Mutations in a minibinder against antitermination protein Q

The target was antitermination protein Q from Vibrio. Its site was a mostly helical surface bordered by loops, with hydrophobic patches lying among polar and charged side chains.

Target sequence: MAELITHNTPWLLEQWGRWARVNSDLTVGYPSITTFTKLLGSTLPSPLINDDDAMLVDSAVARLNHRDEEMGQAVVLFYTGGSNVSQVARWLDIDRRRADVLVKSGTAWVDAAIDNVA

Starting binder sequence: SKEREIRKTLLENHITINQAKLTILQRQAKKIRDYLKAIGNKDEAAKAKLKQLEKDIKQYQRYIKDFKEDRDAL

Folding the sequences together gives this model.
Amino acid sequence: MAELITHNTPWLLEQWGRWARVNSDLTVGYPSITTFTKLLGSTLPSPLINDDDAMLVDSAVARLNHRDEEMGQAVVLFYTGGSNVSQVARWLDIDRRRADVLVKSGTAWVDAAIDNVA
Amino acid sequence: SKEREIRKTLLENHITINQAKLTILQRQAKKIRDYLKAIGNKDEAAKAKLKQLEKDIKQYQRYIKDFKEDRDAL
């Protein structure tokens, strides 16, 4: 069934974040030109997971965004934007404590979604 | 085919995730517009930040449009 690469979902999401920054244009040829994907992407390490595992995580993140927009936004900002809760709070215009809850809850949701692929 | 379905899923995920980013940018731009309206456009740093956000918003709208066109062409 789906290949499990690790039991550490925060690590998988970090790898997905690397993959999303590196591969923003692989399917359609368009690089992202925002602060998330500027020249900083060229200095970041390559993802350690393969495309199939990255796409599993990518689909889980997309499903989270459909189910709970704010939680999905927090996960996207956190894992593609340098893992900074304060930045998430500023971008979403919420307090830091709520941003932390959203990131942690979203990460747990993705963990459950990945475990249920079988 | 399997390859077409994988590509469709990837494009749909890209649309969803970039829509999330677009919504975030739009909310921030609105916040700055409301601030500038309240103070009469006197904050040059805020005006510059808004200008950059509007540029980013247009770029994300273009990306999403292009992804949708690629998906619909499958």
């Amino acid at each position: 069934m789906a290949e499990l690469i690790t039991h550490n979902t925060p690590w998988l999401l970090e790898q997905w974040g690397r993959w999303a920054r590196v591969n923003s244009d692989l399917t359609v040829g368009y690089p992202s030109i925002t602060t998330f994907t500027k020249l900083l992407g060229s200095t970041l390490p390559s993802p350690l997971i393969n495309d199939d595992d990255a796409m599993l995580v990518d689909s889980a993140v997309a499903r989270l965004n459909h189910r709970d927009e704010e939680m999905g936004q927090a996960v996207v900002l956190f894992y593609t934007g340098g893992s900074n809760v304060s930045q998430v709070a500023r971008w979403l215009d919420i307090d830091r404590r709520r941003a932390d809850v959203l990131v942690k809850s979203g990460t747990a949701w993705v963990d459950a979604a990945i475990d249920n692929v079988a | 085919s399997k390859e077409r379905e994988i590509r469709k899923t990837l494009l749909e995920n890209h649309i969803t995730i970039n829509q999330a980013k677009l919504t975030i940018l739009q909310r921030q731009a609105k916040k700055i517009r409301d601030y500038l309206k309240a103070i009469g456009n006197k904050d040059e740093a805020a005006k510059a930040k808004l200008k950059q956000l509007e540029k980013d918003i247009k770029q994300y709208q273009r990306y999403i449009k292009d992804f949708k066109e690629d998906r619909d062409a499958l």

The 74-residue binder laid its first helix along the site, from target Met55 to Asp93, while its second helix mainly met the target loop around Pro31 and Thr34. All structures and changes in binding described here were computed, and none was measured. Each design was made from, and compared with, the best one so far, called the template.

The first design combined N13Y, H14Y and Q28I, and predicted affinity decreased sharply. In the template's first helix, Asn13 hydrogen-bonded to target Asp58 and Ser59, His14 only grazed the surface, and Gln28 bonded to the backbone of target Arg90 and Trp91. The mutant had no reliable pose, so lost hydrogen bonds and crowding by the tyrosines were only plausible causes.

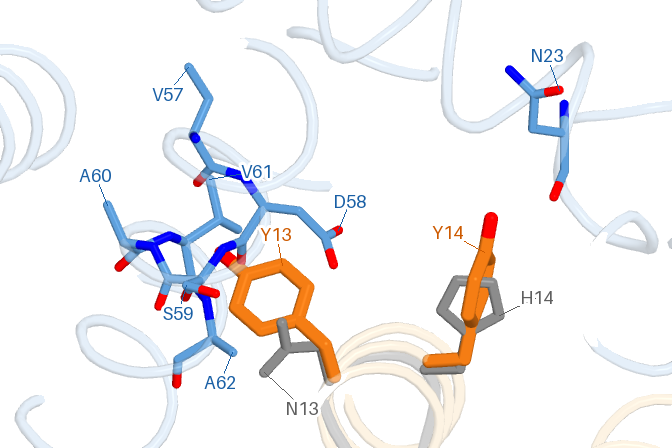
N13Y and H14Y overlaid on the template's pose near target Asp58 and Ser59, with old side chains gray, new ones orange and target residues blue. Here and below, any dashes link polar atoms that lie close in one sampled model; only those that persist from model to model count as bonds in the text.

L53M, Y60T, D66M and D70M, all in the second helix, were computed to be strongly unfavorable. Binder Leu53 had rested on target Trp91 and binder Tyr60 on target Thr34, while neither aspartate had a steady partner. Threonine may have been too short to replace the ring, though the new contacts could not be established.

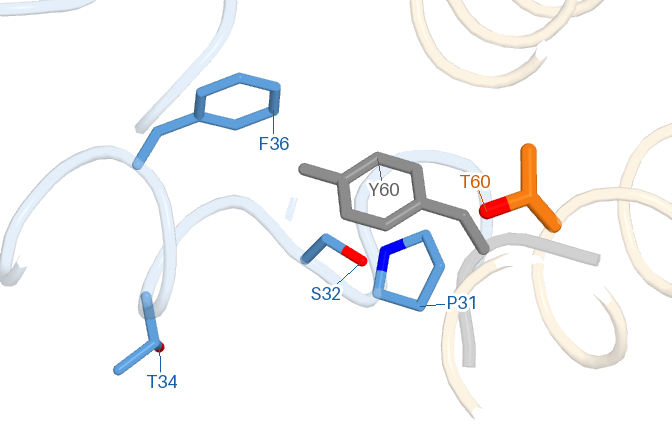
Y60T beside target Pro31, Thr34 and Phe36.

For I6W, N13T, I17K and L53T, the predicted effect was large and negative. Binder Ile17 had nestled against target Val61 and Val76, a hydrophobic patch where burying a charge would probably be costly. With no dependable model of the complex, that could not be separated from the other changes, including the removal of binder Asn13.

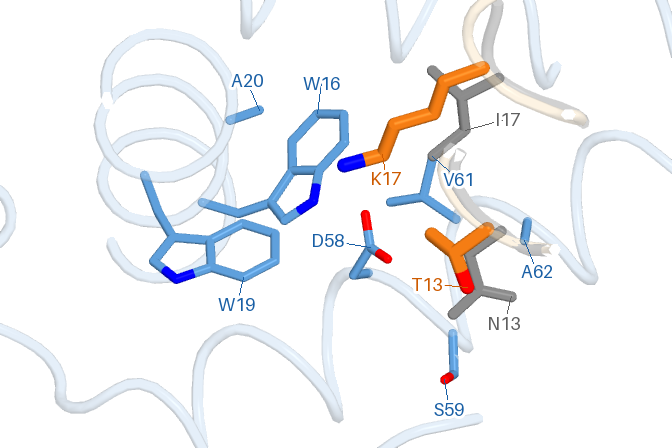
I17K and N13T on the template's pose, near target Trp16, Ser59 and Val61.

Together, L10E, L11Y and Q28K were predicted to destabilize the complex severely. Binder Leu10 had leaned on target Thr27 and Met55, whereas binder Leu11 was peripheral. The mutant could not be placed reliably, but a charge beside the methionine and the loss of the binder's Gln28 amide were both possible liabilities.

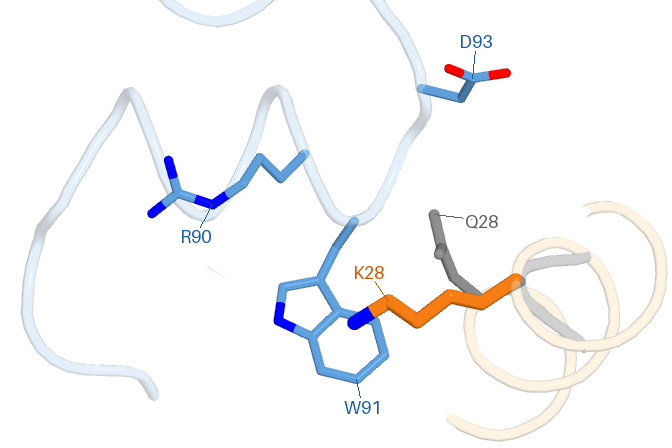
Q28K on the template's pose, beside target Arg90, Trp91 and Asp93.

Predicted affinity decreased steeply with H14M, A20Q and Y63W. Binder His14 and Ala20 had only brushed the target, and binder Tyr63 lay against target Pro31. These modest contacts did not explain so large a loss, and the mutant's position was uncertain.

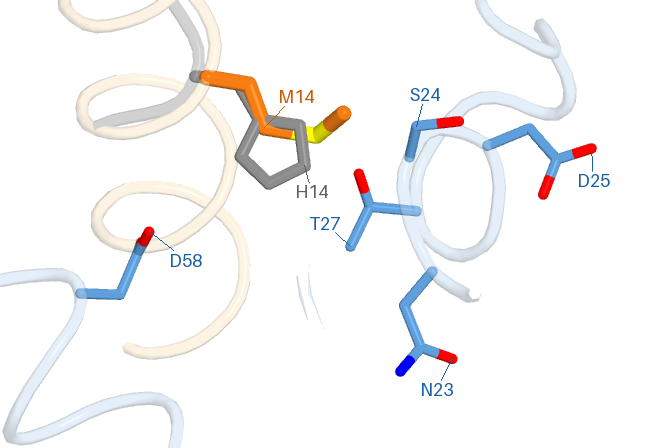
H14M on the template's pose, near target Ser24, Thr27 and Asp58.

A design with L11V, I24Q, K31Y and L53F was computed to be highly unfavorable. Binder Ile24 had sat among target Gln73, Leu77, Trp91 and Leu92, and binder Lys31 had formed a salt bridge with target Asp93. No trustworthy pose emerged, but glutamine probably suited that largely hydrophobic pocket poorly, and tyrosine lacked the charge for the bridge.

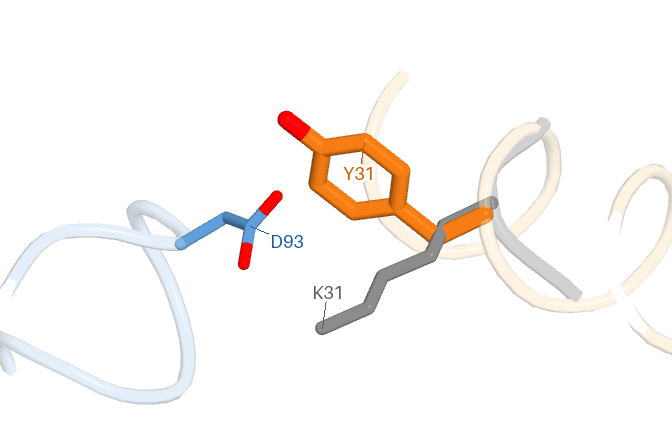
K31Y on the template's pose, next to target Asp93.

Q28D alone had a strongly negative predicted effect. Besides bonding to the target backbone, binder Gln28 had lain against target Trp91. Aspartate is shorter and cannot donate a hydrogen bond to a backbone carbonyl. Although the mutant's pose was unresolved, this single change suggested that glutamine's reach and amide mattered.

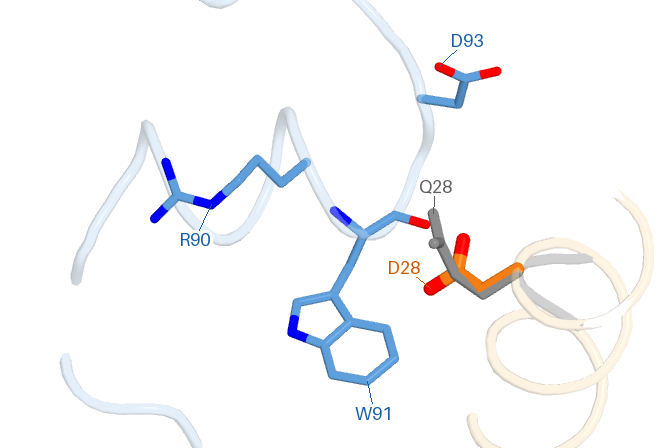
Q28D on the template's pose, by target Arg90, Trp91 and Asp93.

H14L, Q28R and F67L were predicted to destabilize the complex greatly. Binder Phe67 had touched target Val28, and the binder's Gln28 was again removed. Arginine can donate hydrogen bonds but may have presented them at the wrong distance, an idea that the uncertain model could not confirm.

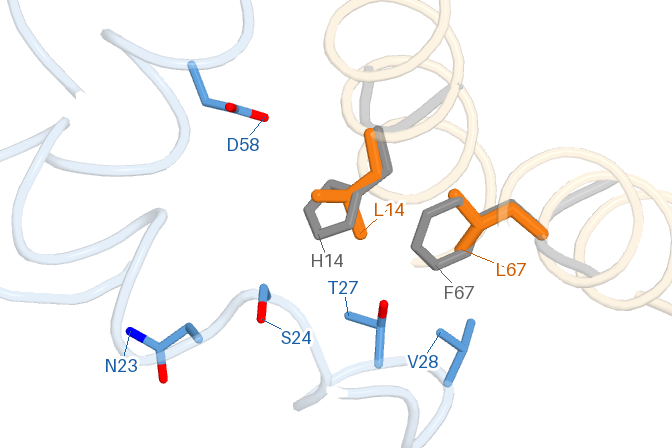
H14L and F67L on the template's pose, near target Thr27, Val28 and Asp58.

With H14L, A20L and Y63V, predicted affinity decreased markedly. Binder Ala20 had faced target Asn65 and Gln73, perhaps leaving too little room for leucine or the earlier glutamine. The binder also lost the ring that had met target Pro31. Neither explanation could be checked without a reliable pose.

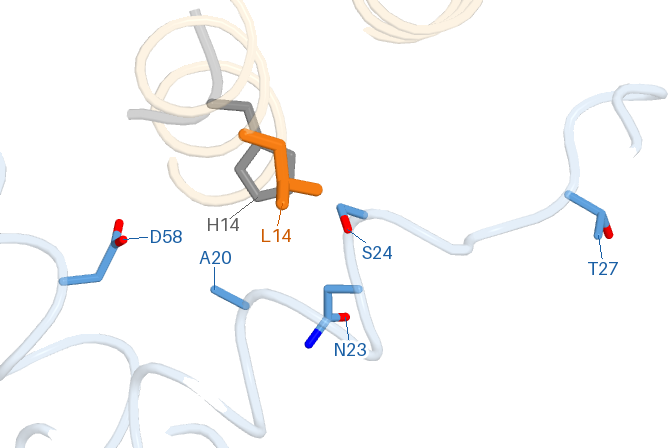
H14L among target Asn23, Ser24, Thr27 and Asp58.

The single mutation K31E was computed to be very unfavorable. It replaced the binder's positive partner for target Asp93 with another negative charge. No convincing complex was modelled, but turning a salt bridge into repulsion was the likely cause.

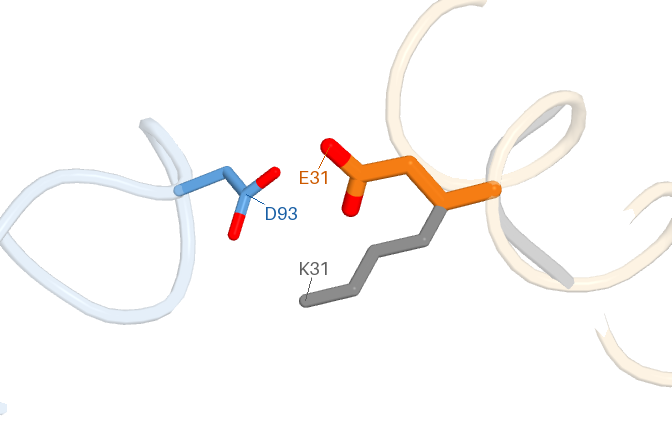
K31E on the template's pose, opposite target Asp93.

The predicted effect of Q59I was positive. In the binder's second helix, Gln59 had scarcely reached target Ile33, whereas isoleucine settled against target Ser32 and Thr34. Binder Asp56 and Phe67 gained contacts with target Thr34 and Thr27, respectively, although binder Tyr63 left target Pro31. The branched hydrocarbon apparently fitted this loop more closely, and the design became the template.

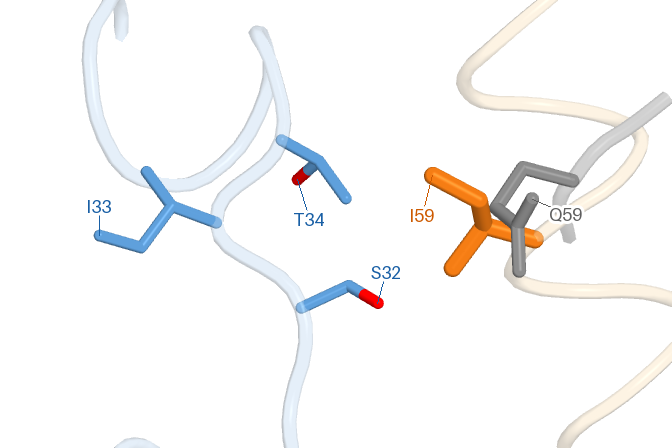
Q59I alongside target Ser32, Ile33 and Thr34.

I6K, K21A and I24V, all in the first helix, were predicted to stabilize the complex. Binder Lys6 kept the contact with target Met55 and added a salt bridge to target Asp52, using both its hydrocarbon stem and its charged tip. Binder Ala21 gave up target Phe36 and Val76, while binder Val24 still met target Gln73, Leu77 and Trp91. Elsewhere, binder His14 and Ile17 engaged target Tyr30, and hydrogen bonds to target Asp58 and Gln73 disappeared. The salt bridge may have helped but was not tested alone. All three mutations were carried forward.

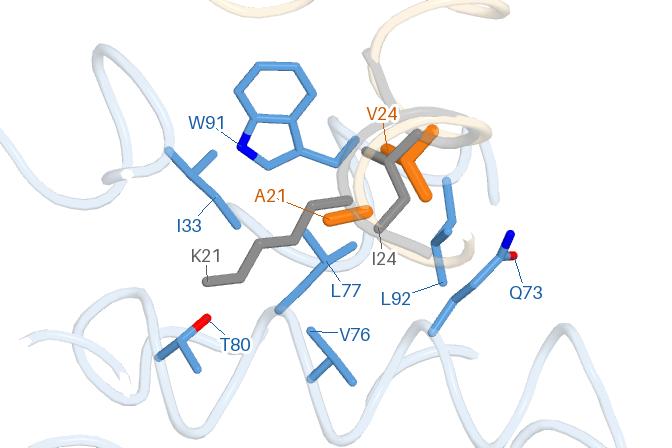
I24V and K21A near target Val76, Leu77 and Trp91.

Y63I decreased predicted affinity. Binder Tyr63 had spread across target Gly29, Tyr30 and Pro31 in this template, but isoleucine reached only the proline. Reduced coverage of the loop probably accounted for the loss, and the template was kept.

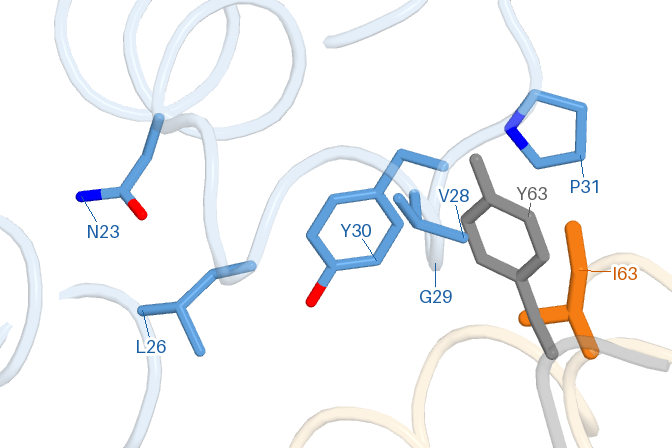
Y63I against target Gly29, Tyr30 and Pro31.

The combination of L10Y, H14R, A21K and Y63I was computed to be favorable. Binder Tyr10 retained leucine's contacts with target Trp19 and Met55 and added a hydrogen bond to target Asn23. Binder Arg14 stayed against target Trp19, exchanging histidine's bonds to target Val28 and Tyr30 for a hydrogen bond to target Ser24 and a salt bridge with target Asp58. The binder's restored Lys21 lay across target Phe36 and Val76 and bonded to target Thr80, while binder Ile63 touched only target Tyr30. Since Y63I alone had been unfavorable, the first-helix changes may have outweighed its cost. This design became the template.

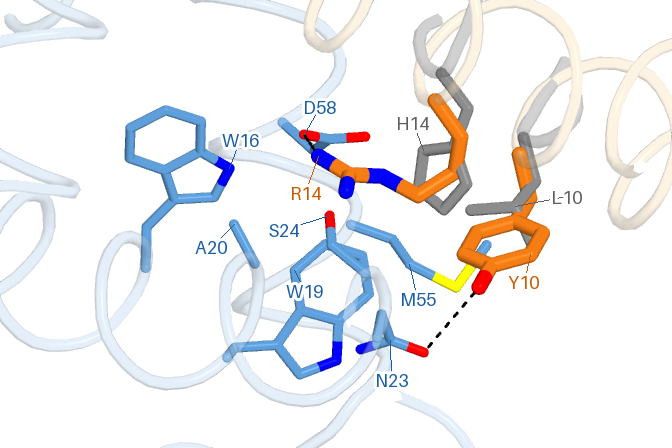
H14R and L10Y among target Trp19, Asn23, Ser24 and Asp58.

R14M, R27Y, Y60V and D66V had a large negative predicted effect. In the template, Arg14 and Arg27 paired with target Asp58 and Glu69, Tyr60 covered target Thr34 and Phe36, and Asp66 hydrogen-bonded to target Tyr30. The replacements lacked those charges and the second-helix ring, which plausibly explained why no dependable pose was found.

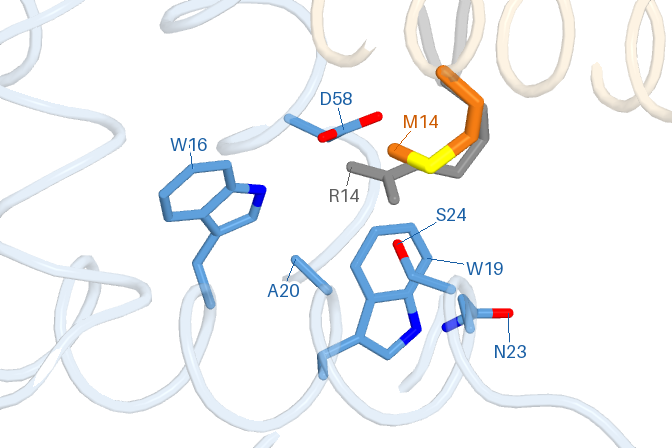
R14M on the template's pose, near target Trp19, Ser24 and Asp58.

K2A, K21V, N41G and D56A left predicted affinity essentially unchanged. Binder positions 2 and 41 had no steady target contact before or after. Binder Val21 merely skimmed target Val76, and binder Ala56 lost the hydrogen bonds to target Thr35. The pose shifted, loosening contact with target Phe36 and bringing binder Ile17 against target Asp58. The lost interactions seemed dispensable or compensated for, and the template was retained.

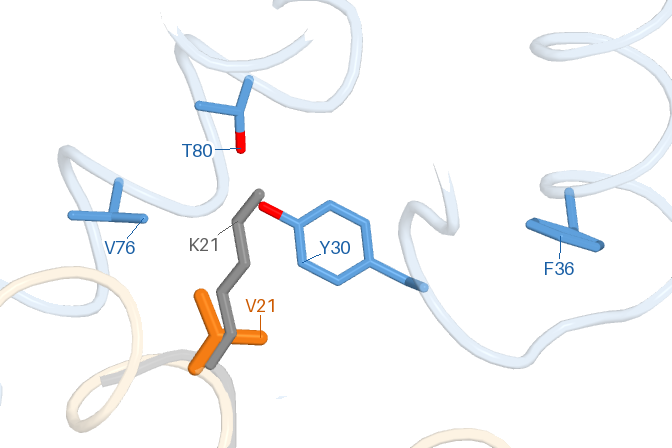
K21V near target Phe36, Val76 and Thr80.

The best design overall carried I6K, L10Y, H14R, I24V, Q59I and Y63I, and its predicted binding was far better than that of the start, with a confidently modelled interface.

Final binder sequence: SKEREKRKTYLENRITINQAKLTVLQRQAKKIRDYLKAIGNKDEAAKAKLKQLEKDIKIYQRIIKDFKEDRDAL

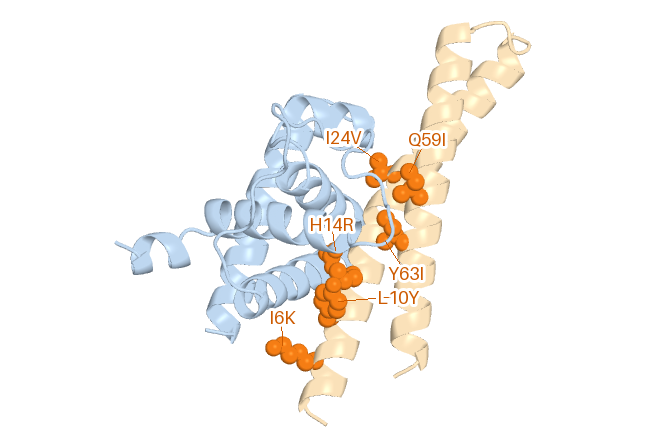
The whole final complex, with the target pale blue, the binder pale orange and side chains that differ from the start as orange spheres.

The predictions favored a first helix with a hydrophobic middle, binder Ile17, Val24 and Leu25, set against target Val61, Val76, Leu77 and Trp91. Around it they favored positive side chains at binder positions 6, 14, 27 and 31, facing target Asp52, Asp58, Glu69 and Asp93, and hydrogen bonding from binder Tyr10, Asn13 and Gln28. Along the target loop, the second helix was best served by Ile59, with tyrosine kept at 60 and, when tested alone, preferred to isoleucine at 63. Binder position 21 appeared tolerant. The clearest changes to avoid were acidic replacements for binder Gln28 and Lys31. Combined mutations also argued, less directly, against charge at binder position 17, bulk at 20 and a polar side chain at 24.